Fitting a minibinder to a DUF6884 domain-containing protein

How does a small helical protein hold a surface rich in arginine and lysine and crossed by glycine-rich loops? Charged side chains and exposed backbone offer many partners, but each must be reached at the right distance and angle, in competition with water.

The target is a DUF6884 domain-containing protein, with this sequence: MLRKRIALVTACGNKKEETPQKAWKLYKSARVRHLYRRSKELNLPFFIISAKYGLISADEVIEPYNAVMTDEKCEELKEKILSKLKDFDVIIYYRGGARKTYLDCISEVAKELGKELIVFGYGNMGDIGKLADILEEYGER

The starting binder, 76 residues long, is: DLPKEAFEDLLENYLPDEDFDEKFLTYIYENFAEDISNFFEDEENVSEEEFEEAYEEFMKGIASLIREIYKDYLKQ

Modelled complex:
């Protein structure tokens, strides 16, 4: 079986540190920081969908900003997001406590690219421990 | 105050078997207040039945994340 290329994605947080730093630390979000730790344990590429920068690597250094995702901002950032996601076959999106507009945005892009989108962190798929199980279905960690 | 009331519900009804110390309780309150506010904003205009279903699922998801964070906390 061919190995699937899998990206882990979550939304940014609204509260941010005051100085430029890696995206995973910039956001004052237990969700983002915990997912970063899990991504390193699982050797899984981890990206954050940002209302300013589009889809960015969690390790990318960025400046603080004040913006929340809207349909208009998603459209403005669409080409950047598409360009990043083309490299992956499956997108695993952790929703958790992020605004729905970020999910709407990643959903539109995944649909446009014909990529598989798996959403967890809400409802029956709310258990973050499911991430390892999801990865096992696609043959790699 | 909705965030505090929801936070108390989270602890009492979705994390009842956990014995969190004061430091960890402060951490989860500070780090999940935004998530709770986001939920109420996103579900502001839904029916009461839809809200109750979403609330239950949201709370289960947040509780699961808190349990995983607590495991890491205990290893320190």
């Amino acid at each position: 079986m061919l190995r699937k290329r899998i990206a882990l994605v979550t939304a940014c947080g609204n509260k941010k540190e005051e100085t430029p730093q890696k995206a995973w630390k910039l956001y004052k979000s237990a969700r983002v920081r915990h997912l970063y730790r899990r991504s390193k344990e699982l050797n899984l590429p981890f990206f954050i969908i940002s209302a300013k920068y589009g889809l960015i690597s969690a390790d990318e250094v960025i400046e603080p900003y004040n913006a929340v995702m809207t349909d208009e901002k998603c459209e403005e950032l669409k080409e950047k997001i598409l360009s990043k996601l083309k490299d992956f076959d499956v997108i695993i999106y952790y929703r958790g406590g992020a605004r729905k507009t970020y999910l709407d945005c990643i959903s539109e892009v995944a649909k446009e690219l014909g990529k598989e989108l798996i959403v967890f962190g809400y409802g029956n798929m709310g258990d973050i421990g499911k991430l390892a199980d999801i990865l096992e279905e696609y043959g790699e960690r | 105050d909705l965030p505090k009331e929801a936070f108390e519900d989270l602890l009492e009804n979705y994390l009842p078997d956990e014995d969190f110390d004061e430091k960890f309780l402060t951490y989860i309150y500070e780090n999940f207040a935004e998530d709770i506010s986001n939920f109420f904003e996103d579900e502001e205009n839904v029916s009461e039945e839809e809200f109750e279903e979403a609330y239950e699922e949201f709370m289960k998801g947040i509780a699961s994340l808190i349990r995983e964070i607590y495991k890491d906390y205990l290893k320190q």

All structures and binding outcomes here are computed, not measured. Each step alters the running best, initially the starting binder, and is compared with it.

What happens to affinity for the target when E68D is introduced?

Result: Predicted affinity rises, and E68D enters the running best. On the binder's third helix, Glu68 touches target Ile128 but lies near the like charge of target Asp127. The shorter Asp68 keeps the Ile128 contact, hydrogen-bonds to target His34 and forms a salt bridge with target Arg38. It seems to exchange repulsion for attraction.

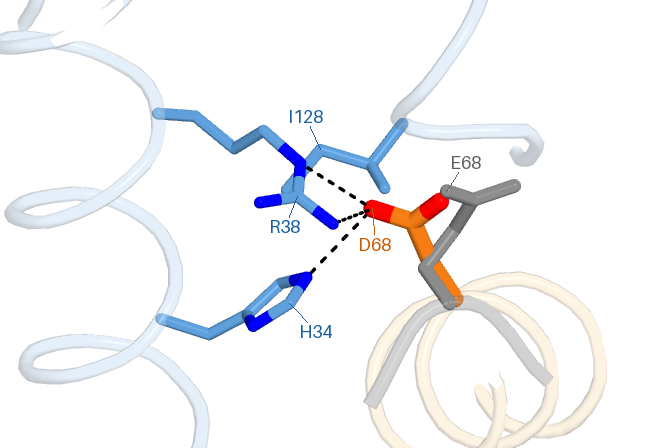
E68D beside target His34, Arg38 and Ile128, with the old side chain gray, the new one orange and target residues blue. These views use one predicted model apiece and draw its polar contacts as dashes; the text follows the consensus of the predictions, so the two can differ.

Would N31L with D42Y hurt the binder's grip?

Result: Yes, it is predicted to weaken greatly. In the binder's second helix, Asn31 rests against target Ala30, while Asp42 pairs with target Arg99 and hydrogen-bonds to the backbone of target Lys100. The variant cannot be placed reliably, so its contacts are unknown. Losing the acid is a plausible cause, but either replacement could contribute.

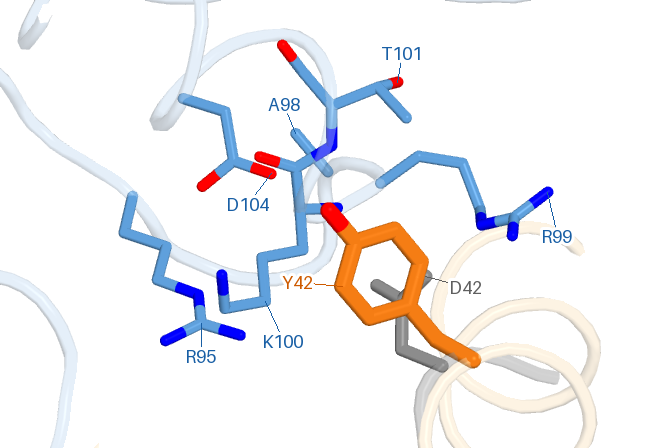
D42Y, with the variant laid onto the earlier design's pose, near target Arg99 and Lys100.

How is binding affected by E34T with E41D?

Result: Very negatively, by prediction. Both lie in the binder's second helix. Thr34 still touches target Asn14 but lacks the hydrogen bond Glu34 makes to its backbone. Asp41 scarcely reaches target Arg99, the salt-bridge partner of Glu41. Both shorter side chains give up a polar link, and the cost cannot be divided between them.

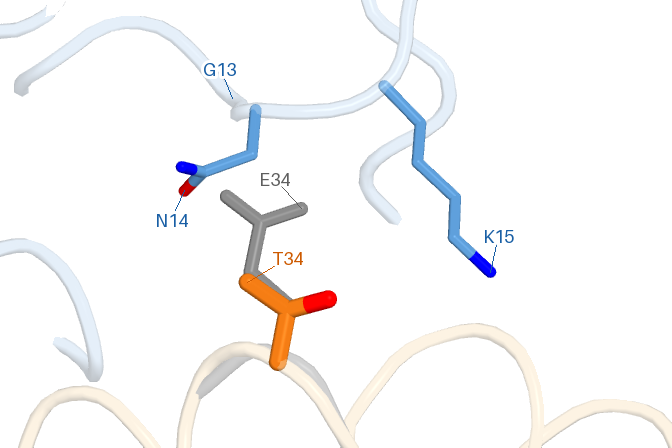
E34T beside target Gly13, Asn14 and Lys15.

Would N31H with I62Q hurt how the binder sticks?

Result: No, it should help, and both are carried forward. Where Asn31 leans on target Ala30, His31 spreads across target Lys28, Ser29 and Ala30 and hydrogen-bonds to the Lys28 backbone. In the third helix, binder position 62 only grazes target Gly96 and Gly97, as either Ile or Gln. The broader histidine contact is a possible explanation, though it is not tested alone.

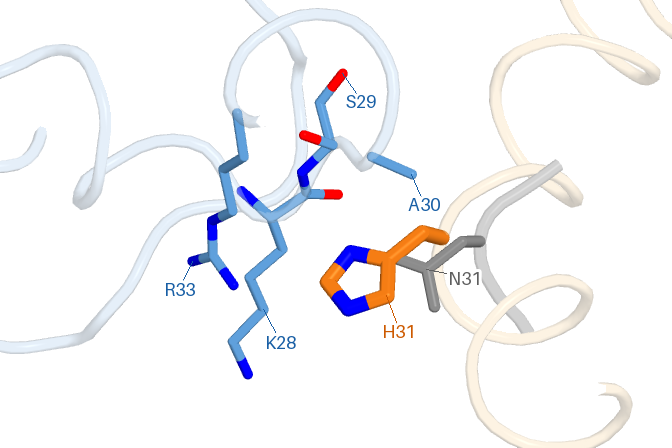
N31H beside target Lys28, Ser29, Ala30 and Arg33.

If we swap in F58I and K60Q, does the binder hold on any differently?

Result: Yes, its modelled hold is much weaker. In the third helix, Ile58 touches target Tyr122 as Phe58 does, but Gln60 gives up the contact of Lys60 with target Gly123 and merely brushes target Asn124. Binder Asp42 also loses its salt bridge to target Arg99, suggesting that the disturbance spreads across the interface.

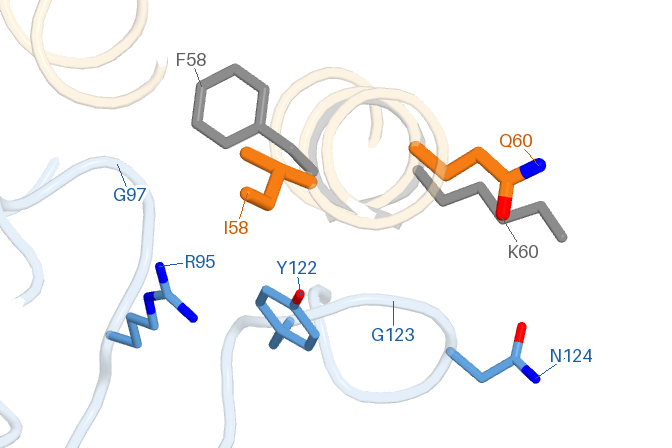
F58I and K60Q near target Tyr122, Gly123 and Asn124.

What is the expected binding outcome of E8D with E34D?

Result: Probably improved binding, and both join the running best. Binder position 8, in the first helix, has no lasting target contact either way. Glu34 hydrogen-bonds to the backbone of target Asn14 and Lys15; Asp34 keeps the Lys15 bond and nestles against both residues. Binder His31 gains hydrogen bonds to target Ala30 and Arg33. The shorter acid may let the helix settle better, although E8D cannot be discounted.

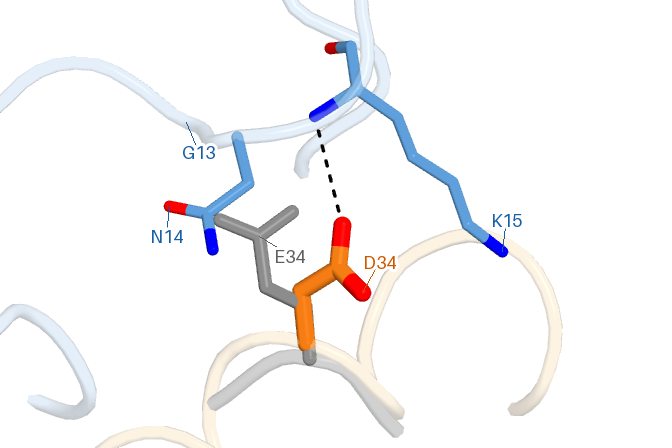
E34D beside target Gly13, Asn14 and Lys15.

What happens to affinity when D34L and F58Y are introduced?

Result: Predicted affinity falls sharply. Leu34 still touches target Asn14 and Lys15, but its hydrocarbon side chain cannot make the hydrogen bond Asp34 offers the Lys15 backbone. Tyr58 keeps the contact with target Tyr122 and adds target Gly97. Binder His31 loses its bonds to target Ala30 and Arg33. The lost polar links may outweigh the added contact.

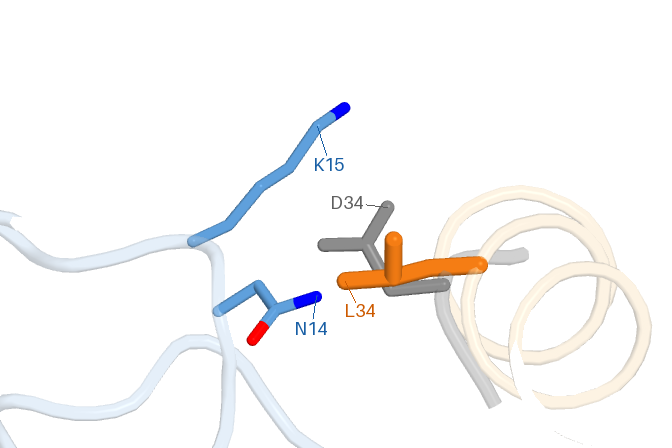
D34L beside target Asn14 and Lys15.

Would L65Y hurt the binder's grip?

Result: Yes, the prediction is far weaker binding. Leu65, in the binder's third helix, fits against target Arg31 and His34. With tyrosine there, no trustworthy bound arrangement emerges. This replacement stands alone, and a reasonable inference is that the large, rigid ring overfills the space.

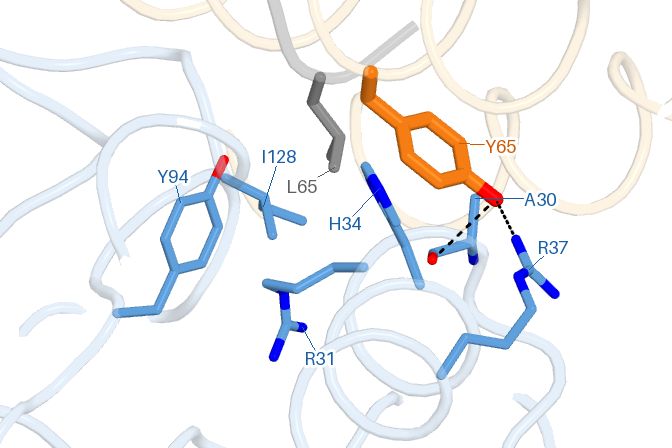
L65Y among target Arg31, His34, Tyr94 and Ile128.

How is binding affected by H31N with D68E?

Result: Negatively, as modelled. Both restore starting residues. Asn31 keeps the contacts His31 makes with target Lys28, Ser29, Ala30 and Arg33. Glu68 touches target Ile128 but loses the links of Asp68 to target His34 and Arg38. This points toward position 68, in agreement with E68D alone.

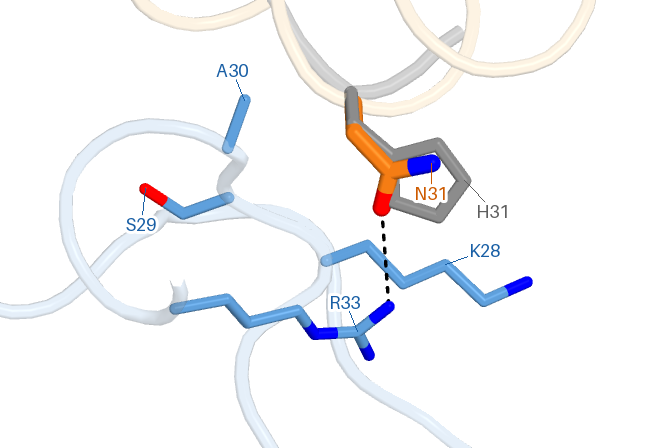
H31N beside target Lys28, Ser29, Ala30 and Arg33.

Would N38E with I69R hurt how the binder sticks?

Result: Yes, it is predicted to hurt badly, and the variant's placement is uncertain. Binder Asn38, in the second helix, hydrogen-bonds to target Asn14 and the backbone of target Gly97. Binder Ile69, in the third, sits against target Ala30 and His34. Glutamate cannot donate hydrogen bonds as an amide does, and arginine brings positive charge to a basic surface; either might be responsible.

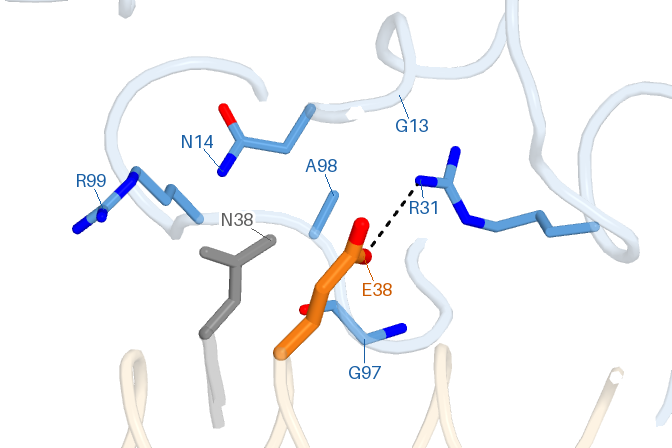
N38E near target Asn14, Arg31, Gly97 and Arg99.

If we swap in D42L, does the binder hold on any differently?

Result: Yes, it is expected to lose much of its hold. Asp42 engages both the charge of target Arg99 and the backbone of target Lys100, whereas Leu42 makes no persistent contact. The two side chains are similar in shape, so this lone replacement suggests that the site depends on the carboxylate's polar chemistry.

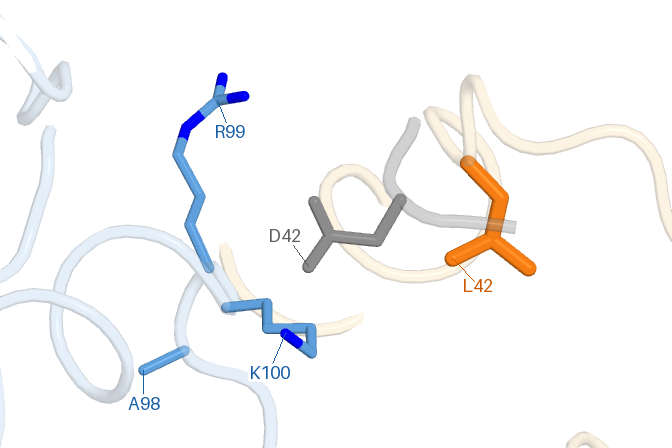
D42L beside target Ala98, Arg99 and Lys100.

What is the expected binding outcome of Q62Y with I69L?

Result: Probably much diminished binding, with no dependable model of the complex. Binder Gln62 skims target Tyr94, Gly96, Gly97 and Gly121, and binder Ile69 meets target Ala30 and His34. Tyrosine may crowd the glycine loops, or leucine's different branching may fit poorly. The contacts cannot settle which.

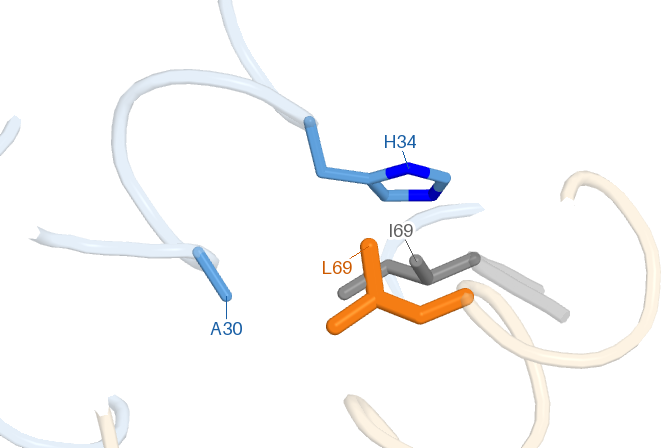
I69L beside target Ala30 and His34.

What happens to affinity when D35H is introduced?

Result: Computed affinity drops steeply. Asp35, in the binder's second helix, forms a salt bridge with target Arg31 and touches target Gly97. His35 touches both and hydrogen-bonds to Arg31, but the charge pairing is gone, as is the bond from binder Asp34 to target Lys15. A largely neutral ring appears to be a poor substitute for the acid.

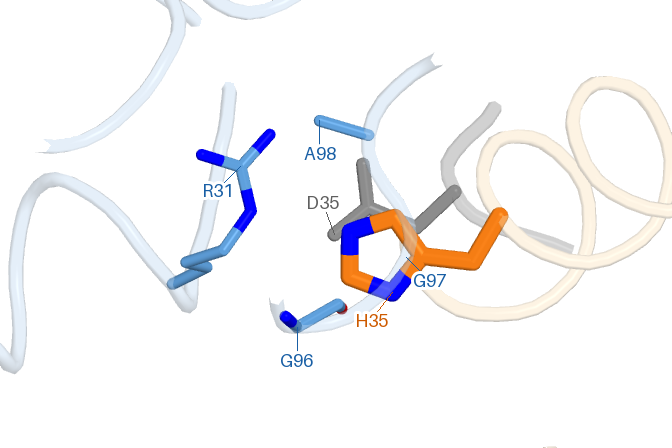
D35H beside target Arg31, Gly96, Gly97 and Ala98.

Would Y27R with D42E hurt the binder's grip?

Result: Yes, it should weaken binding. Tyr27, in the binder's second helix, only just reaches target Arg33, and Arg27 finds no stable partner. Glu42 retains the bond to the backbone of target Lys100 but not the salt bridge of Asp42 with target Arg99. Length may matter as well as charge here, though Arg27 could share the cost.

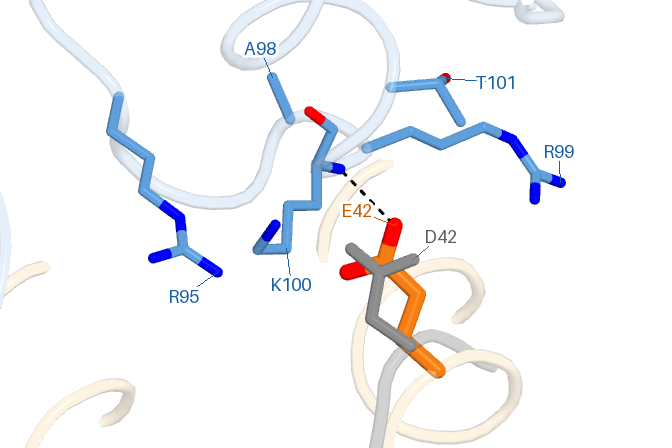
D42E beside target Ala98, Arg99 and Lys100.

How is binding affected by E30T?

Result: Hardly at all, by prediction, and the running best keeps Glu30. This second-helix residue lightly brushes target Lys15 and Lys28, while Thr30 brushes only Lys28. An acid at the fringe, without a salt bridge, seems to contribute little.

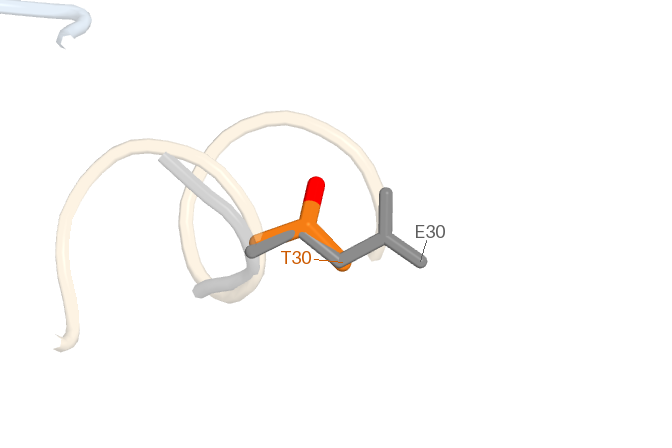
E30T, with no target residue close enough to be drawn.

Would D35E with D42N hurt how the binder sticks?

Result: Yes, it is predicted to hurt. Glu35 preserves the salt bridge to target Arg31 and adds hydrogen bonds to target Ser29 and Gly97. Asn42 bonds to the backbone of target Ala98 and Lys100 but has no charge to pair with target Arg99. Binder His31 and Asp34 also lose hydrogen bonds. The new links apparently do not cover these losses.

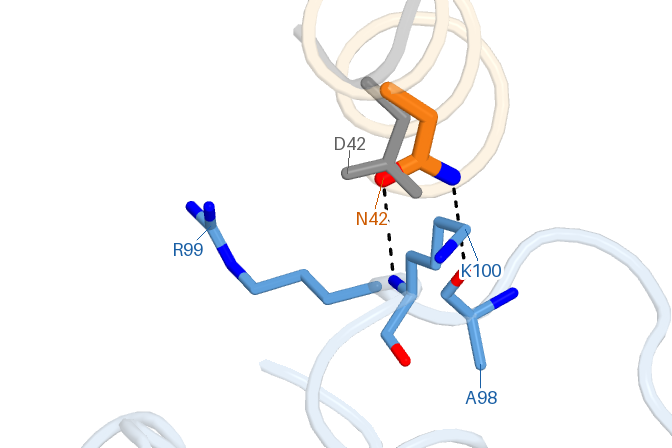
D42N beside target Ala98, Arg99 and Lys100.

If we swap in H31N and D34E, does the binder hold on any differently?

Result: Yes, its predicted hold loosens. Asn31 bonds to the backbone of target Ala30 and Arg31 but gives up the contacts of His31 with target Lys28, Ser29 and Arg33. Glu34 adds a bond to the backbone of target Asn14, yet binder Asp35 loses its salt bridge to target Arg31. Together, the two reversions may shift the helix unfavorably.

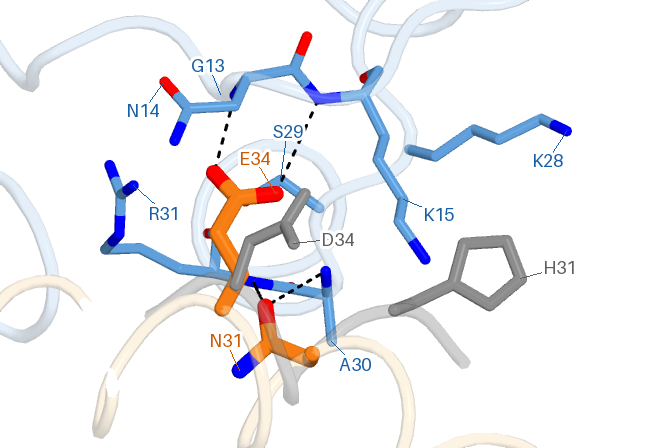
H31N and D34E near target Asn14, Lys15, Lys28, Ser29, Ala30 and Arg31.

The best design overall carries E8D, N31H, E34D, I62Q and E68D. It is predicted to bind far better than the start, with a confidently modelled interface. Its sequence is: DLPKEAFDDLLENYLPDEDFDEKFLTYIYEHFADDISNFFEDEENVSEEEFEEAYEEFMKGQASLIRDIYKDYLKQ

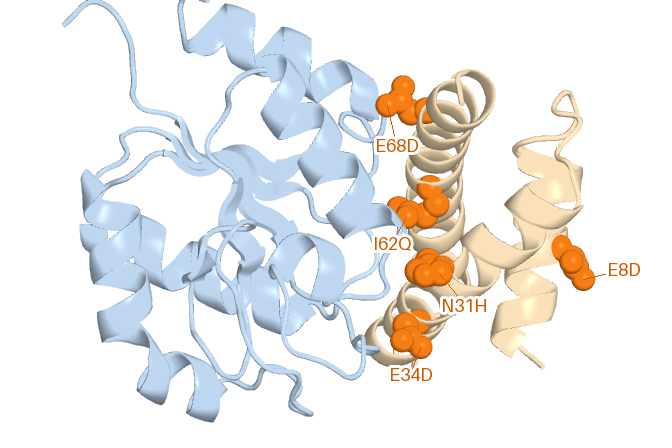
The whole final complex, with the target pale blue, the binder pale orange and side chains that differ from the start as orange spheres.

What does this target want from a binder? The predictions favor acids placed to meet its arginines: binder Asp35 for target Arg31, binder Glu41 and Asp42 for target Arg99, and binder Asp68 and Asp72 for target Arg38. Lone replacements support aspartate at 35, 42 and 68. Along the target's loops, the favored binder residues are polar His31, Asp34 and Asn38, though that evidence comes from paired changes. The binder's third helix adds hydrogen bonds from Ser64 to target Asp127 and Ile128, and nonpolar contact from Phe58 at target Tyr122 and from Leu65 and Ile69 around target His34.

The predictions argue against removing the charge at binder positions 35 or 42, lengthening the acid at 68, or putting a bulky ring at 65. Variants that alter Phe58 or Ile69, or lose the acid at 34, also fare badly in the models, though always with a second replacement. A well-placed charge and a close fit appear to count for more than extra contacts.